The target is prefoldin subunit 6 from Basidiomycota.

Target sequence: MASLEAQYQAGTAEYSKLQADYSKAVAHRQRLDAQQSESQAVQKEFATLTPDNSVYKLVGPVLLKQDPTEAKANVEKRLQFINSEIERVEGNLKELDANLDKKKMDLVYIQTQLKQKQETQQQLLTGGGAEVKSKSSAVAV

Starting nanobody, numbered sequentially along the chain: QLQLVESGGGLVQAGGSMRLSCAASRNISYLYAGWHRQAPGKQRELVAKIDGGISSYADSVKGRFTISRDNTKNTVYLQMNSLKVEDTAVYYCAARYRRGVYTYWGQGTQVTVSS

Predicted starting complex, target first:
């Protein structure tokens, strides 16, 4: 059984890792916003094309003519992928929020136990007062 | 890119009411959403925020202002009642990931309360 001090140390390390994972997920979500907006703008432009319009793709310094039907299909596939990634990342963010809340509560509990242990040892060493502390059991939270 | 657009501001007499709206470009139901305001020469201050079903308010507006959201419209509202001259400010819609550091801001809407 790990000591309270060891449990607290491990818990703070895990909390820090969860915070880093949350920050990464937020950054990923922001990139997906940009990718979605970009692809939606292209899709909207394709909706205005007539059969007489041509579609070109910039590949390095060169414009290459593309089949409009294939180009529309490729944008649709990209949007489907982006949308599924958004759903996954949003689920991950919600789960990380819950885990961070739980870990924080666990750490507060351990910290309280450590303070009580330290207070008891201090009282034994200093010959503390004869009176028993009567309010320790009344905490509502 | 998340975009926030405020509307509903304008001129109102003291004691009057006004409703501000903030339309978001996408679903923000899992983010903090709120309203801030900045009077001339003063720092921007939090007025109201909503997280899930829980809302909170600055002391200066409690009982007078109500924040709400309609997730089907991606819209956040601020109902302002019993307006005072001191409520005159530019009102900004804000959204932020609960543990993120970056806040998305709207461009602001002017609210002027005349006596």
């Amino acid at each position: 059984m790990a000591s309270l001090e060891a449990q607290y140390q491990a818990g703070t390390a895990e909390y820090s890792k969860l915070q880093a994972d949350y920050s990464k997920a937020v950054a990923h979500r922001q990139r997906l916003d940009a990718q979605q907006s970009e692809s939606q703008a292209v899709q909207k432009e394709f909706a205005t094309l007539t059969p007489d319009n041509s579609v070109y793709k910039l590949v390095g310094p060169v414009l290459l003519k593309q089949d409009p039907t294939e180009a529309k299909a490729n944008v649709e596939k990209r949007l489907q992928f982006i949308n599924s990634e958004i759903e996954r990342v949003e689920g991950n963010l919600k789960e990380l929020d819950a885990n961070l809340d739980k870990k924080k509560m666990d750490l507060v509990y351990i910290q309280t136990q450590l303070k009580q242990k330290q207070e008891t040892q201090q009282q034994l060493l200093t010959g503390g007062g004869a009176e028993v502390k009567s309010k320790s059991s009344a905490v509502a939270v | 890119q998340l975009q926030l657009v405020e509307s509903g501001g304008g001129l109102v007499q003291a004691g009057g009411s006004m409703r501000l709206s903030c339309a978001a470009s996408r679903n923000i139901s899992y983010l903090y959403a709120g309203w801030h305001r900045q009077a001339p020469g003063k720092q921007r201050e939090l007025v109201a925020k909503i997280d899930g079903g829980i809302s909170s308010y600055a002391d200066s507006v409690k009982g007078r202002f109500t924040i709400s959201r309609d997730n089907t419209k991606n819209t956040v509202y601020l109902q302002m009642n019993s307006l005072k001259v001191e409520d005159t400010a530019v009102y900004y819609c804000a959204a932020r990931y609960r543990r993120g550091v970056y806040t998305y801001w709207g461009q602001g809407t002017q609210v002027t309360v005349s006596s």

All structures and outcomes described here are computed predictions, plausible but untested by experiment.

## Variant 1: position 97

Binder tyrosine 97, which rests against target Val26, Arg29 and Leu93, changes to glutamine. Predicted binding is weaker, and the starting nanobody remains the working design. The variant cannot be placed reliably, but glutamine probably covers this largely nonpolar patch less well than a ring does.

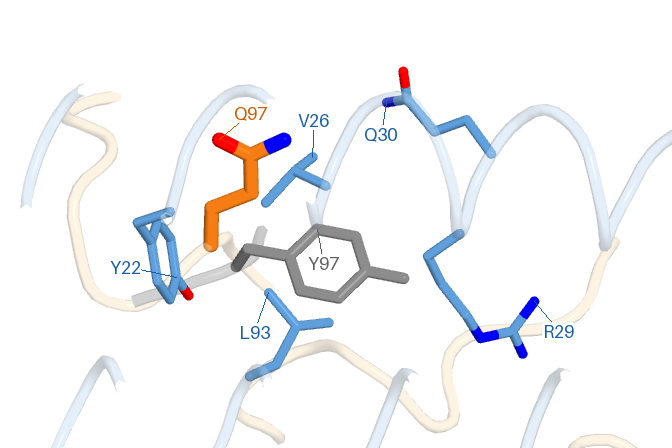
Tyrosine 97 to glutamine, with the old side chain gray, the new one orange, and target residues including Val26, Arg29 and Leu93 blue. These views use one predicted model apiece and draw its polar contacts as dashes; the text goes by what most predictions agree on, which may be fewer bonds.

## Variant 2: positions 26 and 97

Arginine 26 to tyrosine accompanies tyrosine 97 to valine. The CDR1 arginine forms a salt bridge with target Asp33 while lying against the like-charged target Arg29. The pair underperforms in silico. No dependable pose emerges, though valine may be too short to replace the ring.

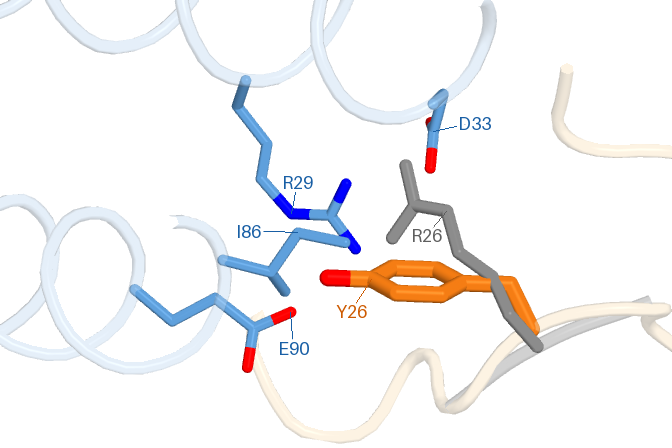
Arginine 26 to tyrosine, overlaid on the earlier pose near target Arg29 and Asp33.

## Variant 3: positions 26 and 97

The same binder residues change differently: arginine 26 to isoleucine and tyrosine 97 to arginine. Predicted binding weakens. The new contacts are uncertain, but an arginine at 97 could be repelled by target Arg29.

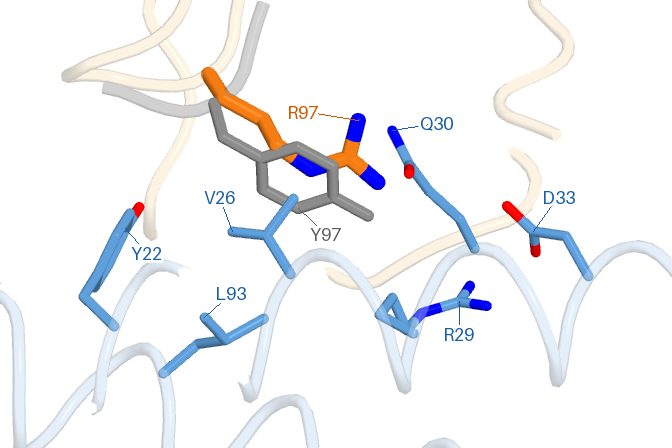
Tyrosine 97 to arginine, near target Val26, Arg29 and Leu93.

## Variant 4: positions 30 and 99

The substitutions are tyrosine 30 to tryptophan and arginine 99 to leucine. The tyrosine hydrogen-bonds to target Glu90 and touches Lys94; the arginine lies against target Tyr22 and Leu100 and pairs with Asp97 and Asp101.

The modelled interface improves, and both substitutions enter the working design. Tryptophan covers target Leu93, Lys94 and Asp97, leucine meets target Gln19 and Tyr22, and binder Tyr97 gains a hydrogen bond to target Glu90. The broader ring may offset the lost salt bridges, although neither substitution is isolated here.

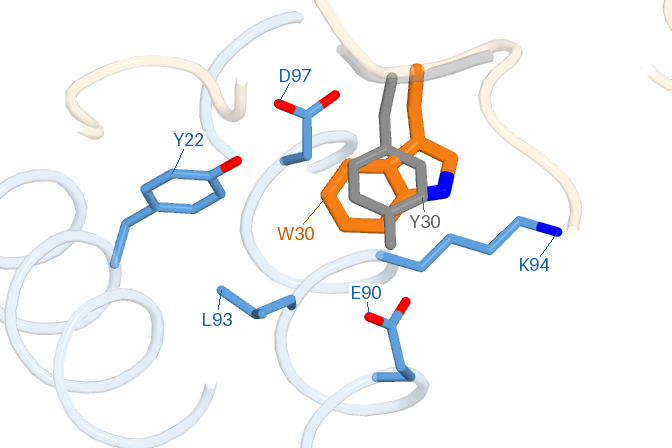
Tyrosine 30 to tryptophan near target Leu93, Lys94 and Asp97, with the old binder overlaid on the new pose.

## Variant 5: positions 30 and 100

Tryptophan 30 to tyrosine restores the smaller ring beside target Leu93 and Lys94, while glycine 100 to glutamate replaces a residue that only grazes target Val26. The variant outperforms the working design in silico and replaces it.

Binder Tyr30 and Asn27 hydrogen-bond to target Glu90, and the glutamate leans on target Val26. Binder Arg26 regains its salt bridge, while binder Tyr97 loses target Arg29 and Glu90. The gain may reflect a better seating of CDR1, added CDR3 contact, or both.

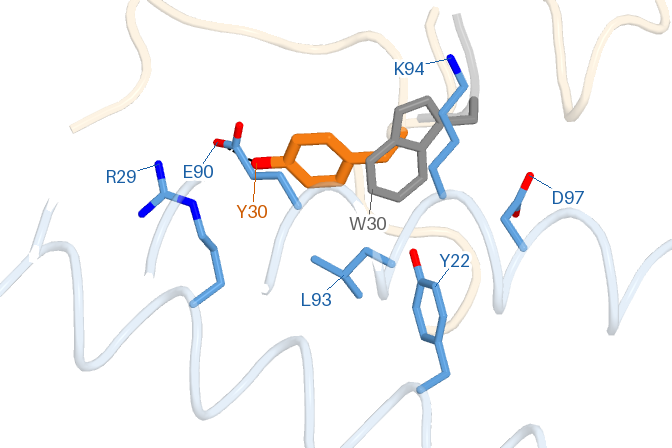
Tryptophan 30 to tyrosine, near target Glu90, Leu93 and Lys94.

## Variant 6: positions 99 and 102

Leucine 99 to arginine is paired with tyrosine 102 to aspartate. The leucine touches target Gln19 and Tyr22; the tyrosine has no lasting contact. Predicted binding is stronger, and both are carried forward.

Arginine recovers the salt bridges to target Asp97 and Asp101, and binder Glu100 gains a hydrogen bond to target Ser23. Charge pairing is a likely contributor, though the new aspartate, which stays clear of the target, could help indirectly.

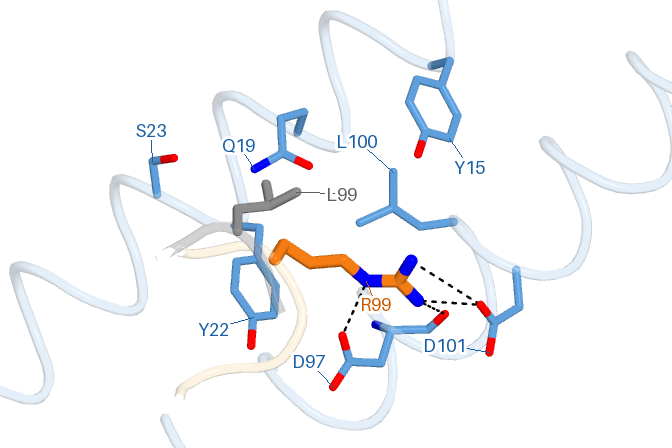
Leucine 99 to arginine, near target Tyr22, Asp97 and Asp101.

## Variant 7: position 29

Serine 29 to tyrosine enlarges a residue that just brushes target Lys94. The modelled interface deteriorates sharply. The ring finds no stable partner, and binder Asn27 loses its hydrogen bond to target Glu90, suggesting that the bulk disturbs CDR1.

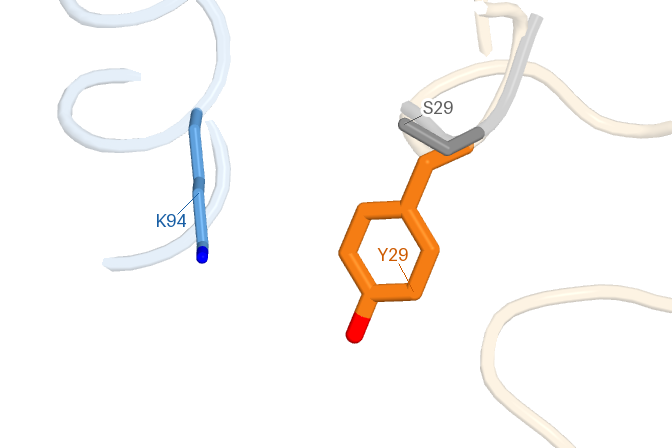
Serine 29 to tyrosine, near target Lys94.

## Variant 8: positions 27 and 99

Asparagine 27 to lysine and arginine 99 to tyrosine replace the partners of target Glu90 and of the target's Asp97 and Asp101, respectively. Predicted binding is much weaker. With no trustworthy pose, the loss of those polar contacts is only a plausible cause.

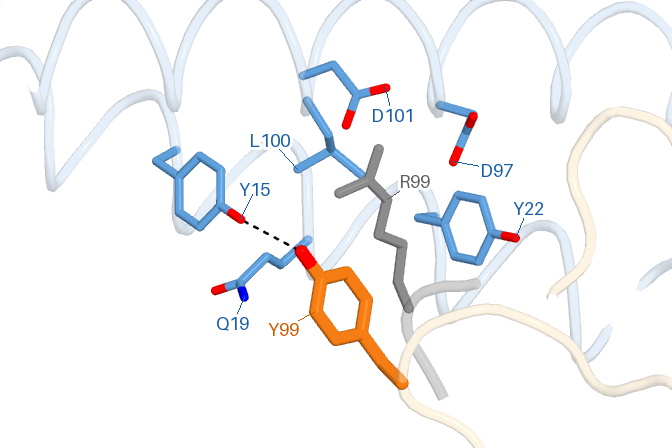
Arginine 99 to tyrosine, near target Tyr22, Asp97 and Asp101.

## Variant 9: position 55

Serine 55 to isoleucine alters a CDR2 residue with no persistent target contact. The modelled interface improves, and isoleucine joins the working design. It does not engage the target either. Binder Tyr97 regains contact with target Arg29 and binder Arg26 sits less closely against target Asp33, but these shifts do not clearly explain the gain.

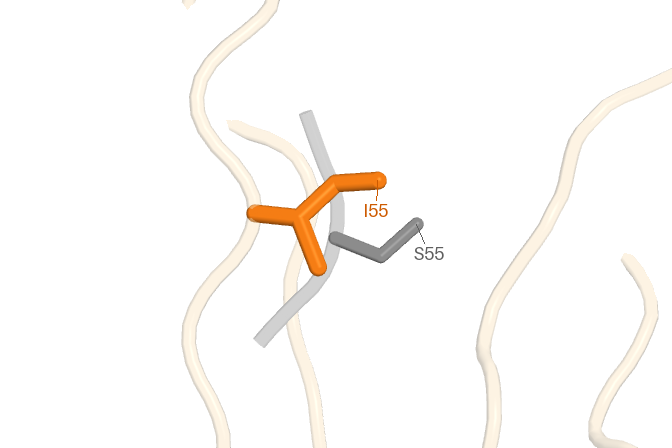
Serine 55 to isoleucine, with no target residue close enough to draw.

## Variant 10: positions 27 and 100

Asparagine 27 to tyrosine comes with glutamate 100 to tyrosine. The asparagine hydrogen-bonds to target Glu90, and the glutamate contacts target Ser23 and Val26. This variant underperforms badly in silico. Its placement is unresolved; the rings may fit poorly where smaller polar groups form hydrogen bonds.

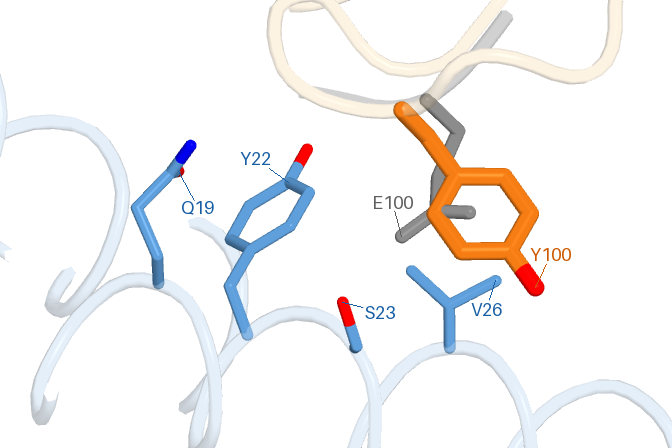
Glutamate 100 to tyrosine, near target Ser23 and Val26.

## Variant 11: positions 30 and 99

Tyrosine 30 to arginine replaces the ring against target Glu90, Leu93 and Lys94, and arginine 99 to serine shortens the side chain reaching the target aspartates. Predicted binding is far weaker, with no reliable geometry. Serine cannot form salt bridges, and the new arginine may be unwelcome beside target Lys94.

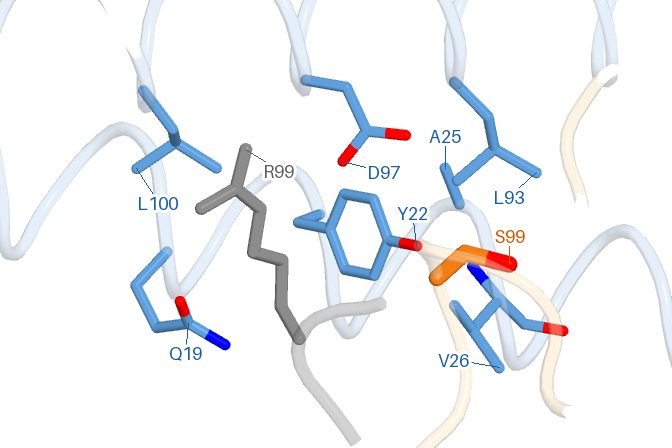
Arginine 99 to serine, overlaid on the earlier pose near target Tyr22, Asp97 and Leu100.

## Variant 12: position 98

Binder arginine 98, which forms salt bridges with target Asp97 and Asp101, changes to asparagine. The modelled interface deteriorates. Asparagine keeps the backbone hydrogen bond to target Tyr22 and hydrogen-bonds to target Asp97, so the missing positive charge is the likely cost.

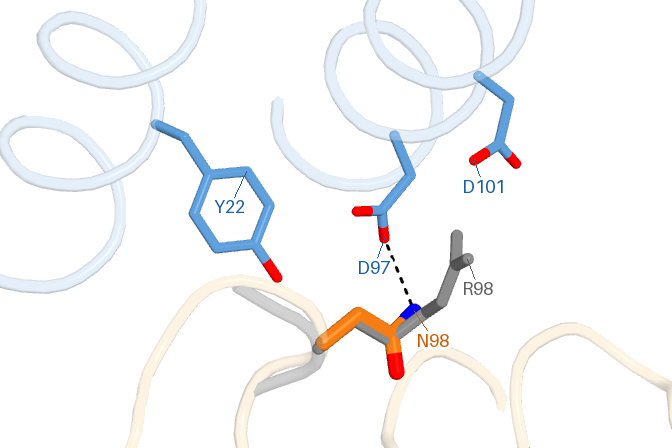
Arginine 98 to asparagine, near target Tyr22, Asp97 and Asp101.

## Variant 13: position 99

Arginine 99 to leucine, this time alone, changes the other binder residue paired with those aspartates. Predicted binding weakens greatly. Leucine touches target Gln19 and Tyr22 without salt bridges, and binder Tyr97 loses target Arg29 and Leu93.

The arginine appears to hold CDR3 in place in this design. Variant 4 carries the same leucine, but its different residues, including binder Trp30, may compensate.

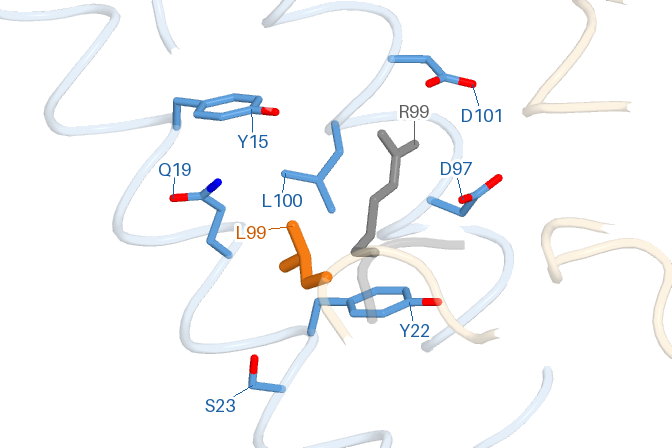
Arginine 99 to leucine, near target Gln19, Tyr22, Asp97 and Asp101.

## Variant 14: positions 99 and 100

Arginine 99 to tyrosine and glutamate 100 to serine alter neighbours that engage the target aspartates and target Ser23. In silico, the pair underperforms by a wide margin. Tyrosine hydrogen-bonds to target Gln19, and serine only skims target Gln30. Binder Arg26 and Asn27 also lose their polar contacts, suggesting that the whole nanobody shifts.

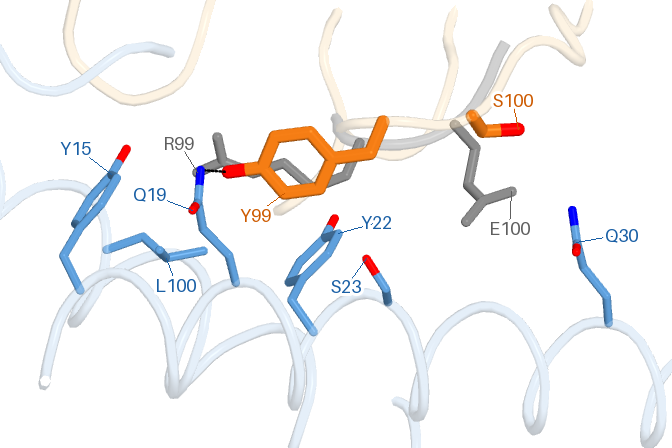
Arginine 99 to tyrosine and glutamate 100 to serine near target Gln19, Ser23 and Gln30, with the old binder overlaid on the new pose.

## Variant 15: positions 26 and 99

Arginine 26 to lysine and arginine 99 to lysine keep the positive charges facing target Asp33, Asp97 and Asp101. Predicted binding is much weaker, and the pose is uncertain. Charge alone seems insufficient, perhaps because lysine lacks arginine's flat group of hydrogen-bond donors.

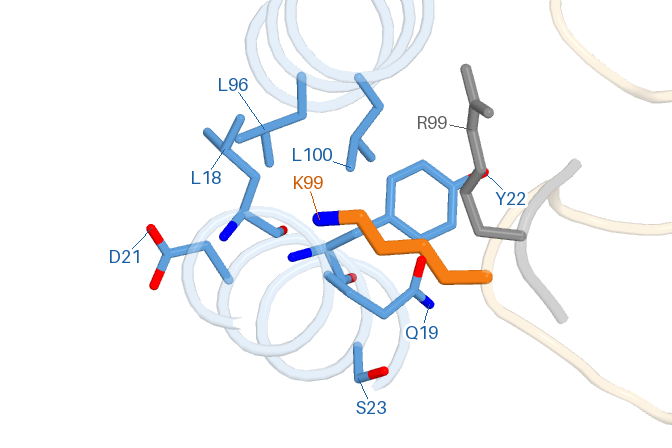
Arginine 99 to lysine, overlaid on the earlier pose near target Gln19, Tyr22 and Leu100.

## Variant 16: position 99

Arginine 99 to glycine removes the side chain spanning target Tyr22, Leu100 and the aspartates. The modelled interface deteriorates severely. Glycine scarcely reaches target Gln19, binder Asn27 loses target Glu90, and binder Tyr97 loses target Arg29 and Leu93. These distant losses again suggest that the arginine anchors the pose.

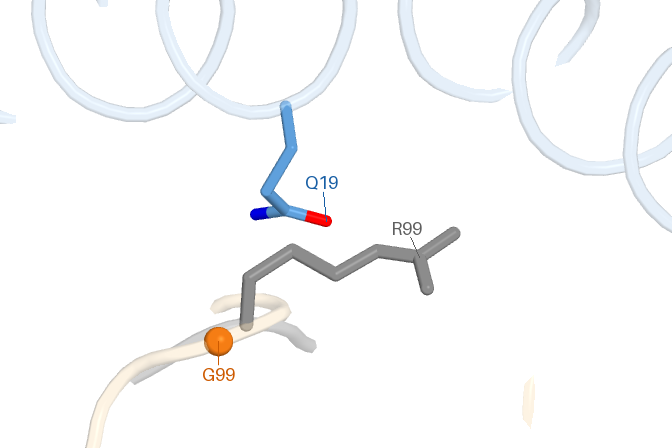
Arginine 99 to glycine near target Gln19, with the old binder overlaid on the new pose.

## Variant 17: position 26

Arginine 26 to glycine removes the side chain beside target Arg29 and Asp33. Predicted binding is essentially unchanged, and the working design stands. Glycine makes no lasting contact, while binder Asn27 settles against target Glu90. The arginine's attraction to the aspartate may be roughly cancelled by repulsion from target Arg29.

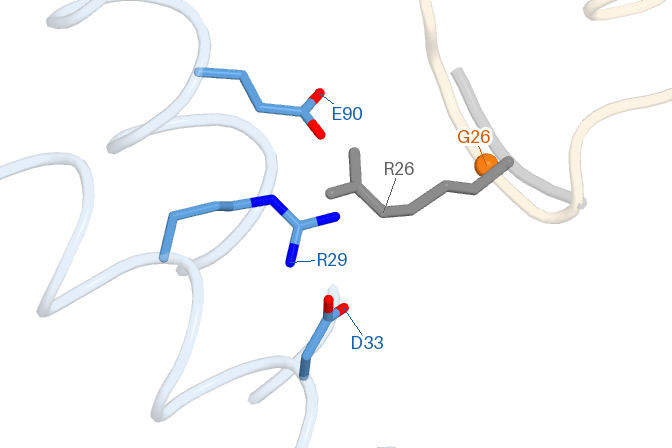
Arginine 26 to glycine, near target Arg29, Asp33 and Glu90.

## Variant 18: positions 26 and 104

Arginine 26 to lysine changes the partner of target Asp33, and tyrosine 104 to phenylalanine alters a residue now in marginal contact with target Gln30. The variant performs about equally in silico and is not kept. Lysine pairs with target Asp33 and hydrogen-bonds to Gln36, while phenylalanine has no steady partner. This tolerance points to position 99 as the likelier problem in variant 15.

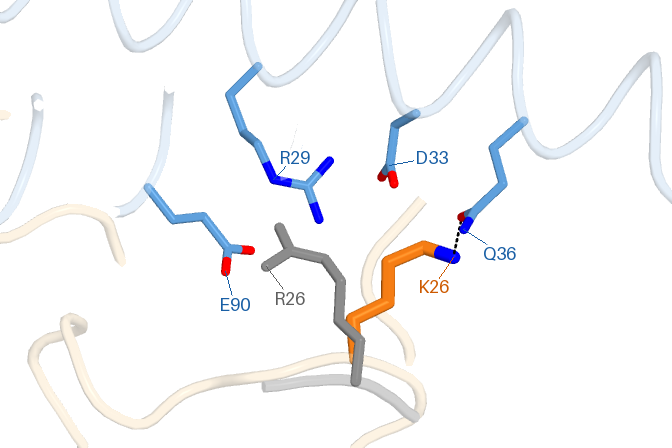
Arginine 26 to lysine, near target Arg29, Asp33 and Gln36.

## What the predictions favor

The best design overall is variant 9: QLQLVESGGGLVQAGGSMRLSCAASRNISYLYAGWHRQAPGKQRELVAKIDGGIISYADSVKGRFTISRDNTKNTVYLQMNSLKVEDTAVYYCAARYRREVDTYWGQGTQVTVSS

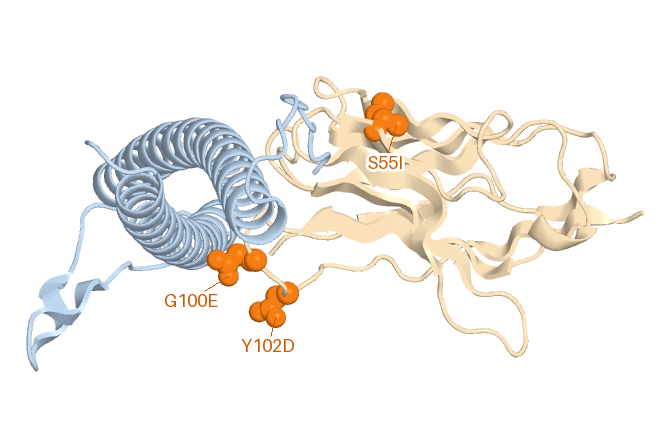
The final complex, with the target pale blue, the binder pale orange, and side chains that differ from the start as orange spheres.

This design far outperforms the start in silico and has a confidently modelled interface. It differs by serine 55 to isoleucine, glycine 100 to glutamate and tyrosine 102 to aspartate. Only the isoleucine is tested alone, and only the glutamate touches the target.

On this helical surface, the predictions favor binder arginines at 98 and especially 99, facing target Asp97 and Asp101. They favor aromatic rings at binder positions 97 and 30, with Tyr97 over target Tyr22, Val26, Arg29 and Leu93, and Tyr30 against target Glu90, Leu93 and Lys94. Binder Asn27 and Glu100 add hydrogen bonds to target Glu90 and Ser23, though their separate worth is untested. Binder position 26 is permissive, accepting glycine or lysine.

The predictions argue against replacing either of those CDR3 arginines in this design, even with lysine at 99, and against removing the binder's ring at 97 or adding one at 29. Larger binder residues at 27 and 100 are also suspect, although they appear only in paired substitutions.